The target is a transferase, or possibly a single domain of one.

Target sequence: MDIFIHHTAEISSEAKIGKGTKIWNDTQVREDCVIGKNCIIGKGVYIDKGVKIGDNCKIQNYACIYKGTNIGNGVFVGPHVVFANDKNPRAIKKSGQLKSESDWKIGQTKIKYGAAIGAGSIILPNVIIGKFSMIGAGSIVTKNVKDYATVFGNPAVERVVQKNKAKCRKK

Starting binder, an 81-residue minibinder: MTALELIAEADAIAKSPEALSPEGKARRRELAARVVALAERDGVPVLELGMQRLPDGSRGRARRFIYEKDDGYRVATVRVD

All structures and effects here are predicted, and none rests on a binding measurement.

## Step 1: Ile66Met

With Ile66Met, the binder is predicted to fall far behind the parent, meaning the best design so far. Ile66, on the binder's second strand, rests against target Met1 and Ile3. With methionine there, the complex cannot be modelled reliably. Both side chains are hydrophobic, so the site probably favors isoleucine's compact, branched shape, which also suits a strand.

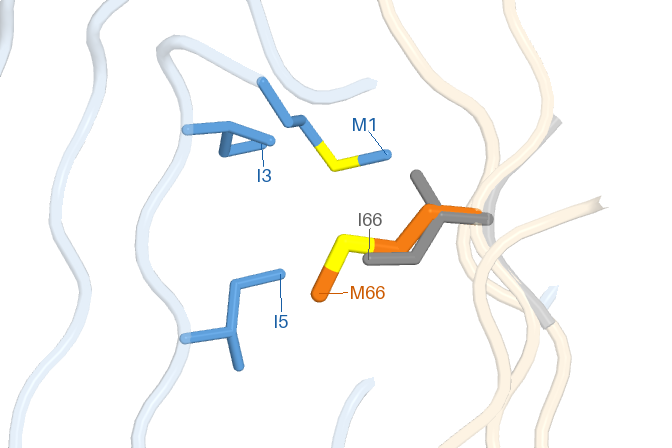
Ile66Met beside target Met1, Ile3 and Ile5, with the old side chain gray, the new one orange and target residues blue. Each close-up shows one of several predicted models, with close polar atoms joined by dashes; the text follows the consensus of the predictions, so the two can differ.

## Step 2: Tyr73Leu

For Tyr73Leu, the predicted call is a large loss of binding. Tyr73, on the third strand, lies against target Met1, Asp2, Ile3 and Lys19. It also hydrogen bonds to the backbone of target Asp2 and pairs backbone to backbone with target Ile17. The variant yields no trustworthy binding arrangement, plausibly because leucine has neither the broad ring nor the hydroxyl.

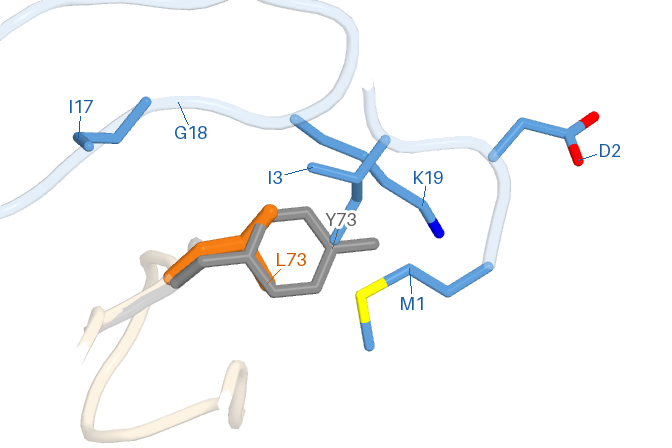
Tyr73Leu with target Met1, Asp2, Ile3, Ile17, Gly18 and Lys19.

## Step 3: Gly43Lys

In the Gly43Lys variant, the binder's predicted hold on the target is stronger, and this design becomes the parent. Neither glycine nor lysine makes a consistent target contact from this loop, so the contacts do not explain the gain. A less flexible loop is one possibility.

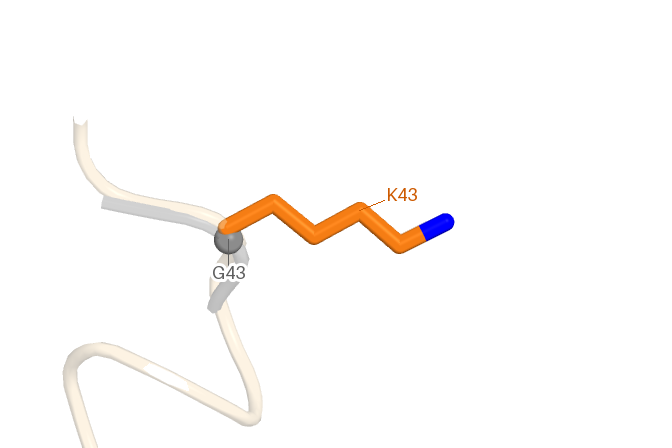
Gly43Lys, with no target residue near enough to be drawn.

## Step 4: Pro45Glu + Gln52Arg

According to the prediction, Pro45Glu + Gln52Arg binds far better than the parent, and both mutations carry forward. Both lie on the first strand. Glu45 leans on target Met1, as proline does. Gln52 only grazes target His7, whereas the longer arginine hydrogen bonds to it.

Elsewhere, binder Asp11 is no longer close to the like-charged target Glu14, while binder Ile66 and Val75 give up packing against target Ile3 and Ile5, respectively. The new bond and reduced repulsion could both help, as could removing proline from a strand, but neither mutation is tested alone.

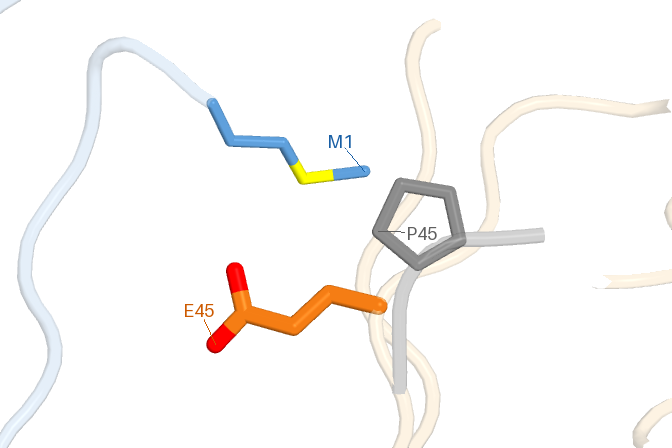
Pro45Glu beside target Met1.

## Step 5: Lys25Arg + Ala76Leu

With Lys25Arg + Ala76Leu, the binder is expected to outbind the parent, and the pair is kept. Position 25, on the second helix, has no lasting target contact with either residue. Position 76, on the third strand, only brushes target Ser13 before and after.

Binder Arg64 trades its hydrogen bond to the backbone of target Ala9 for packing against target Ile5. The benefit may therefore be indirect, and it cannot be assigned to either mutation.

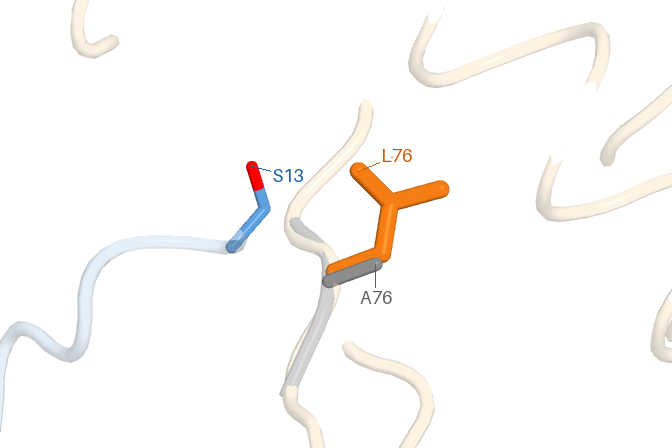
Ala76Leu beside target Ser13.

## Step 6: Arg52Met + Gly72Asp

The predicted call on Arg52Met + Gly72Asp is reduced binding. Methionine cannot donate arginine's hydrogen bond and only skims target His7. On the third strand, Asp72 sits against target Lys16, where glycine makes slight contact, but forms no salt bridge.

Binder Leu47 also leaves target His7, and binder Arg64 swings from target Ile5 back to the Ala9 backbone. A looser grip around target His7 is a plausible cause, though Asp72 may contribute.

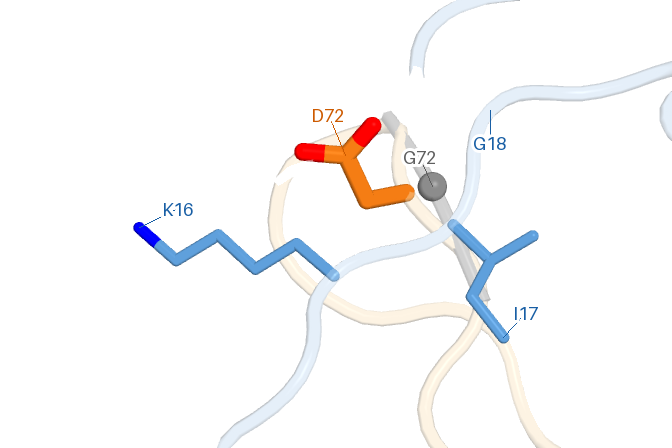
Gly72Asp with target Lys16, Ile17 and Gly18.

## Step 7: Glu45Asp + Arg74Lys

In the Glu45Asp + Arg74Lys variant, the modelled hold is about the same, so the parent stays. Asp45 keeps the contact with target Met1. On the third strand, Arg74 lies along target Lys16, whereas lysine hydrogen bonds to the backbone of target Ser13 and Ala15. Both mutations preserve charge and appear tolerated, although opposing effects could cancel.

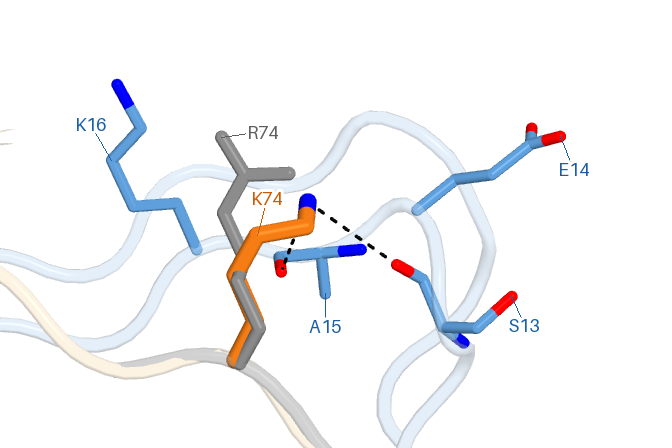
Arg74Lys with target Ser13, Glu14, Ala15 and Lys16.

## Step 8: Asp11Glu

The prediction has Asp11Glu binding worse than the parent. Asp11, on the first helix, hydrogen bonds to target Ser13. Glutamate keeps that bond and adds packing against the same serine.

However, binder Asp71 loses its salt bridge to target Lys37, and binder Arg64 moves from target Ile5 to the Ala9 backbone. The extra methylene may nudge the binder out of position, costing more than the local contact gains.

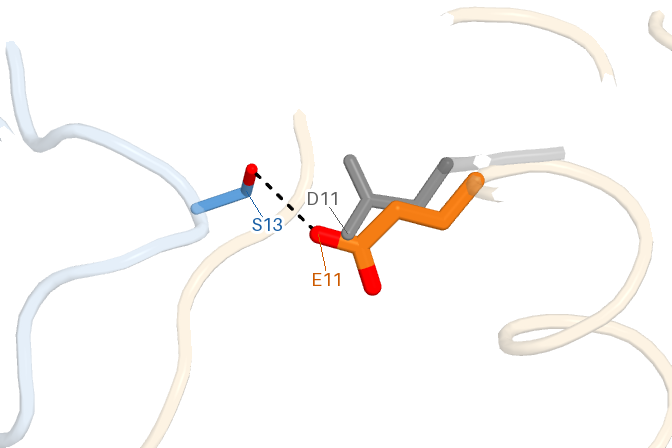
Asp11Glu beside target Ser13.

## Step 9: Asp11Trp + Glu68Pro

A binder carrying Asp11Trp + Glu68Pro is predicted to underperform the parent by a wide margin. Tryptophan retains a hydrogen bond to target Ser13 and presses against Ser13 and Glu14. Meanwhile, binder Lys15 loses the packing and salt bridge it makes with target Glu14 in the parent, and binder Arg64 again shifts toward target Ala9.

On the second strand, proline removes Glu68's salt bridge to target Lys19 and may distort the backbone. With two charge pairs gone, either mutation could be responsible.

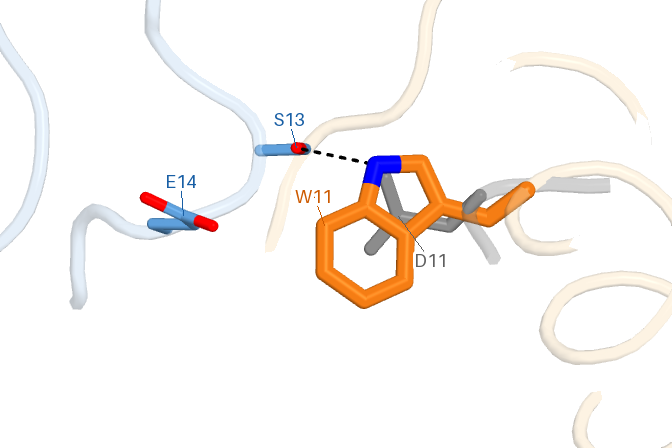
Asp11Trp with target Ser13 and Glu14.

## Step 10: Leu47Asn

For Leu47Asn, the predicted call is little or no change, and the parent is retained. Leu47, on the first strand, rests on target His7, while asparagine makes no regular contact. This packing seems dispensable, perhaps because binder Leu49 and Arg52 still engage the histidine.

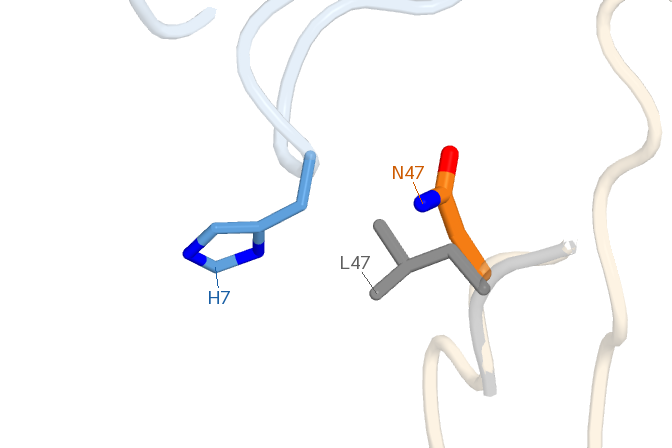
Leu47Asn beside target His7.

## Step 11: Tyr73Thr

In the Tyr73Thr variant, the computed hold is much weaker. Threonine preserves the backbone pairing with target Ile17 and touches target Ile3, but loses target Met1, Asp2 and Lys19. Binder Leu47 comes off target His7, and binder Arg64 exchanges target Ile5 for Ala9.

Backbone pairing is apparently not enough. Read alongside step 2, this suggests that neither a hydrophobic side chain nor a short hydroxyl-bearing one can replace tyrosine's ring and reach.

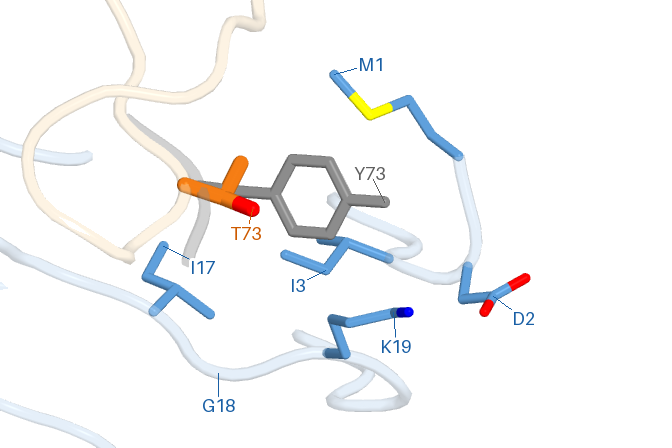
Tyr73Thr with target Met1, Asp2, Ile3, Ile17, Gly18 and Lys19.

## Step 12: Arg52Ser + Val75Tyr

According to the prediction, Arg52Ser + Val75Tyr binds far worse than the parent. In the parent, Arg52 bonds to target His7, and Val75, on the third strand, fits against target Ile11. The variant has no dependable model from which to read contacts. Serine is probably too short for the histidine, and tyrosine may be too bulky for the valine's site, but their effects are not separated.

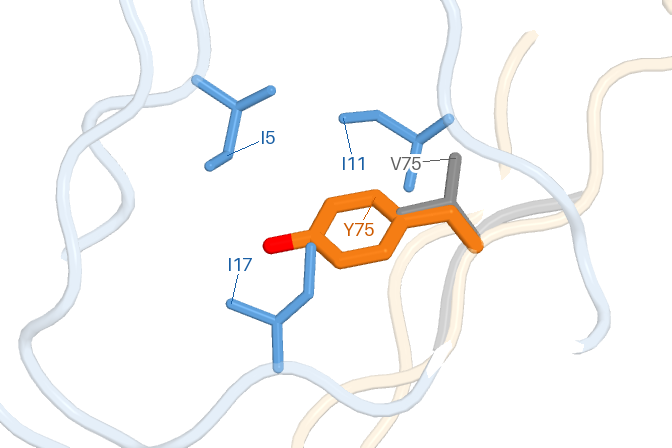
Val75Tyr with target Ile5, Ile11 and Ile17.

## Step 13: Arg64Asn + Glu68Arg

With Arg64Asn + Glu68Arg, the binder is expected to trail the parent badly. From the second strand, Arg64 hydrogen bonds to the backbone of target Ile5 and His6 and lies against Ile5. The shorter asparagine merely grazes target Ala9.

Arg68 replaces a salt bridge with a positive charge close to target Lys19, and binder Asp71 loses its own bridge to that lysine. Both mutations remove favorable chemistry, and their shares of the loss are unknown.

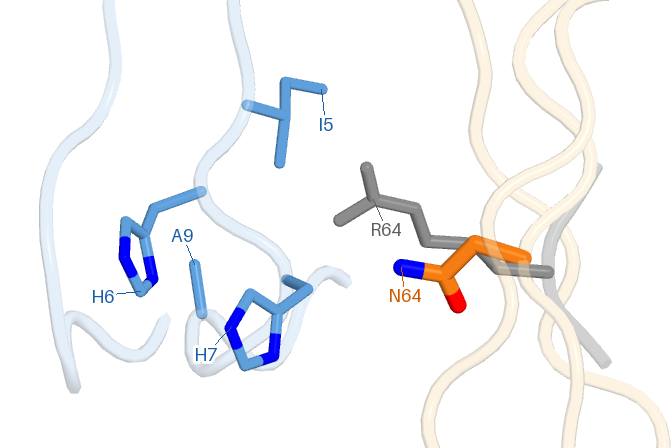
Arg64Asn with target Ile5, His6, His7 and Ala9.

## Step 14: Asp11Asn + Glu68Met

The predicted call on Asp11Asn + Glu68Met is sharply reduced binding. Asn11 hydrogen bonds to target Glu14 as well as Ser13, but uncharged Met68 cannot keep the salt bridge to target Lys19. The slippage of binder Leu47 and Arg64 seen in step 11 recurs.

All three variants lacking Glu68 suffer large predicted losses, which points to that charge pair, although each carries a second mutation.

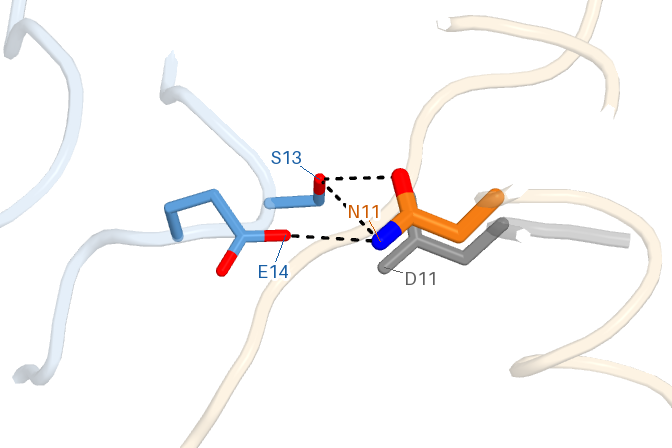
Asp11Asn with target Ser13 and Glu14.

## Step 15: Arg74Gln + Val75Tyr

In the Arg74Gln + Val75Tyr variant, the predicted hold is far weaker. The mutations replace the side chains that meet target Lys16 and Ile11, respectively, and no convincing complex emerges. Val75Tyr is shared with step 12, which ends the same way, so crowding at position 75 is the likeliest explanation. The lost charge at position 74 may also matter.

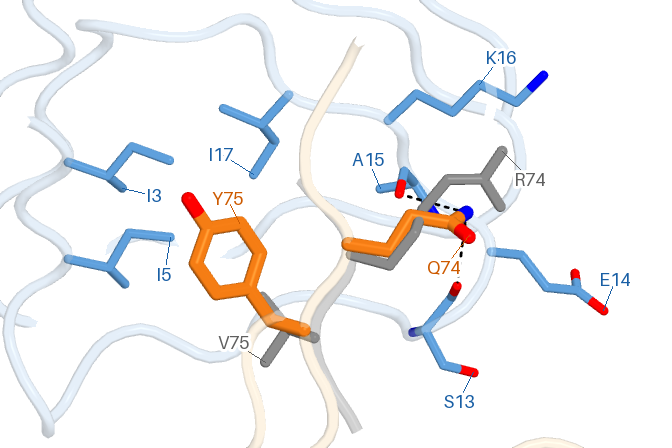
Arg74Gln + Val75Tyr with target Ile3, Ile5, Ser13, Glu14, Ala15, Lys16 and Ile17.

## Step 16: Lys15Arg + Arg52Ala

The prediction puts Lys15Arg + Arg52Ala far below the parent. Lys15, on the first helix, lies against target Glu14 and forms a salt bridge with it. Arginine keeps the charge but makes neither contact.

Alanine cannot reach target His7, binder Leu47 also lets go of that residue, and binder Arg64 regains its bond to target Ala9. Two separate polar contacts disappear together, so neither mutation can take all the blame.

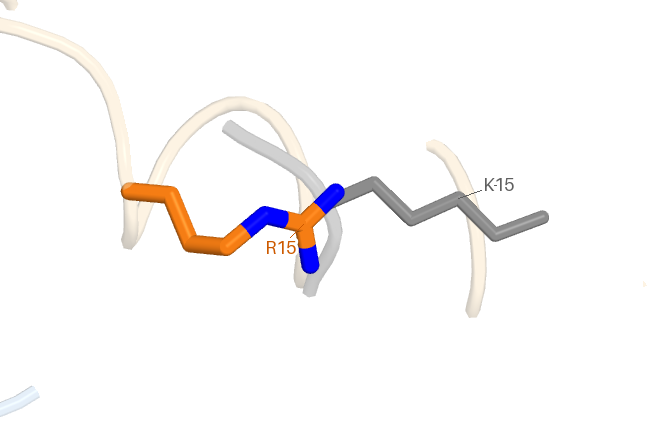
Lys15Arg, with the old binder laid onto the new pose and no target residue near enough to be drawn.

## Step 17: Tyr67Lys

With Tyr67Lys, the binder is predicted to perform far worse than the parent. Either residue at this second-strand position makes only glancing contact with target Met1, so the changes lie elsewhere. Binder Lys15 and Leu47 stop packing against target Glu14 and His7, and binder Arg64 moves its backbone bond from target Ile5 to Ala9. Binder Val75 gains contact with target Ile5.

Tyr67 may support the binder's own sheet, holding its neighbors Ile66 and Glu68 in place.

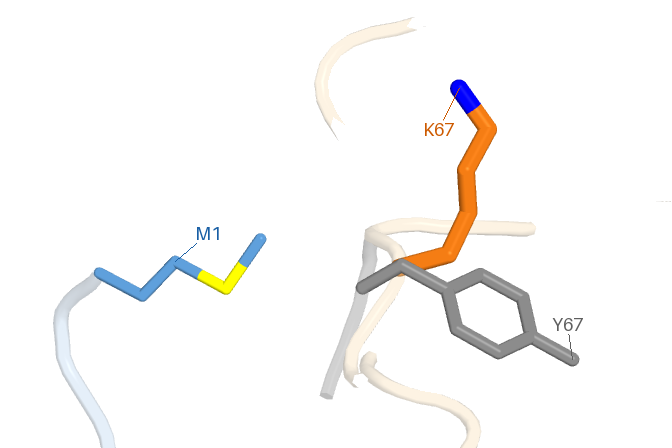
Tyr67Lys beside target Met1.

## Step 18: Lys43Tyr

For Lys43Tyr, the predicted call is a steep drop in binding. In the parent, Lys43 just brushes target Met1, and tyrosine makes no persistent contact. Binder Ile66 gains packing against target Ile3, but the first helix loses both Asp11's bond to target Ser13 and Lys15's contacts with target Glu14. The binder seems to shift, though the local contacts do not show why.

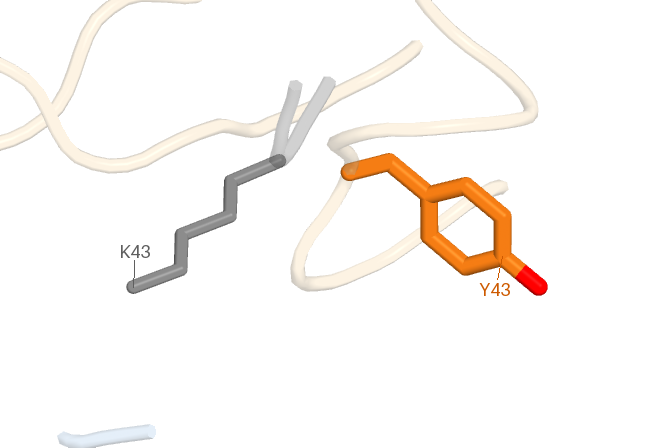
Lys43Tyr, with the old binder laid onto the new pose and no target residue near enough to be drawn.

## The final design

The best design is the one from step 5, carrying Lys25Arg + Gly43Lys + Pro45Glu + Gln52Arg + Ala76Leu. It is predicted to bind far better than the starting binder, and its interface is modelled with confidence.

Final sequence: MTALELIAEADAIAKSPEALSPEGRARRRELAARVVALAERDKVEVLELGMRRLPDGSRGRARRFIYEKDDGYRVLTVRVD

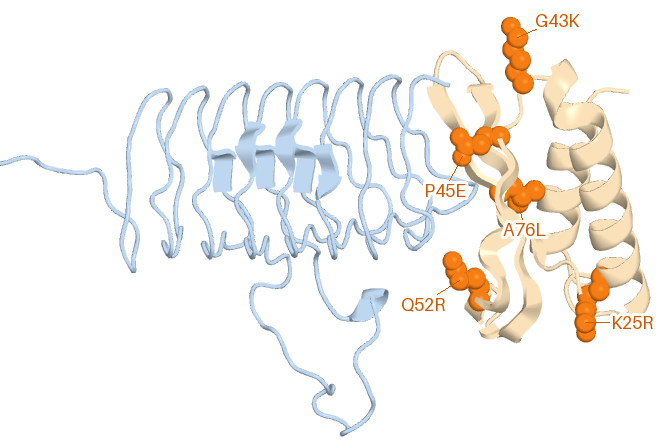
The whole final complex, with the target pale blue, the binder pale orange and side chains that differ from the start shown as orange spheres.

## What this target wants

The predictions favor a binder sheet laid against the target's N-terminal loops. The clearest requirements are tyrosine at binder position 73, spanning target Met1 to Ile3 and Lys19, and branched isoleucine at 66, against target Met1 and Ile5. A small hydrophobic residue at 75, facing target Ile11, also looks favored.

Around this core, the predictions favor long hydrogen-bond donors in the binder: Arg64 for the backbone of target Ile5 and His6, and Arg52 for target His7. Binder Glu68 and Asp71 complement target Lys19, with Asp71 also reaching target Lys37, and binder Lys15 pairs with target Glu14. Support for these comes from paired mutations and modelled contacts. At binder position 11, short aspartate suits target Ser13 better than glutamate.

Binder position 47 tolerates asparagine, and 45 and 74 accept a joint charge-preserving swap. The predictions argue against smaller residues at 73, bulk at 75, losing the acid at 68 and shortening 52 or 64. Binder Lys43 and Tyr67 are also worth keeping, since replacing either brings a large predicted loss despite their slight contact with the target.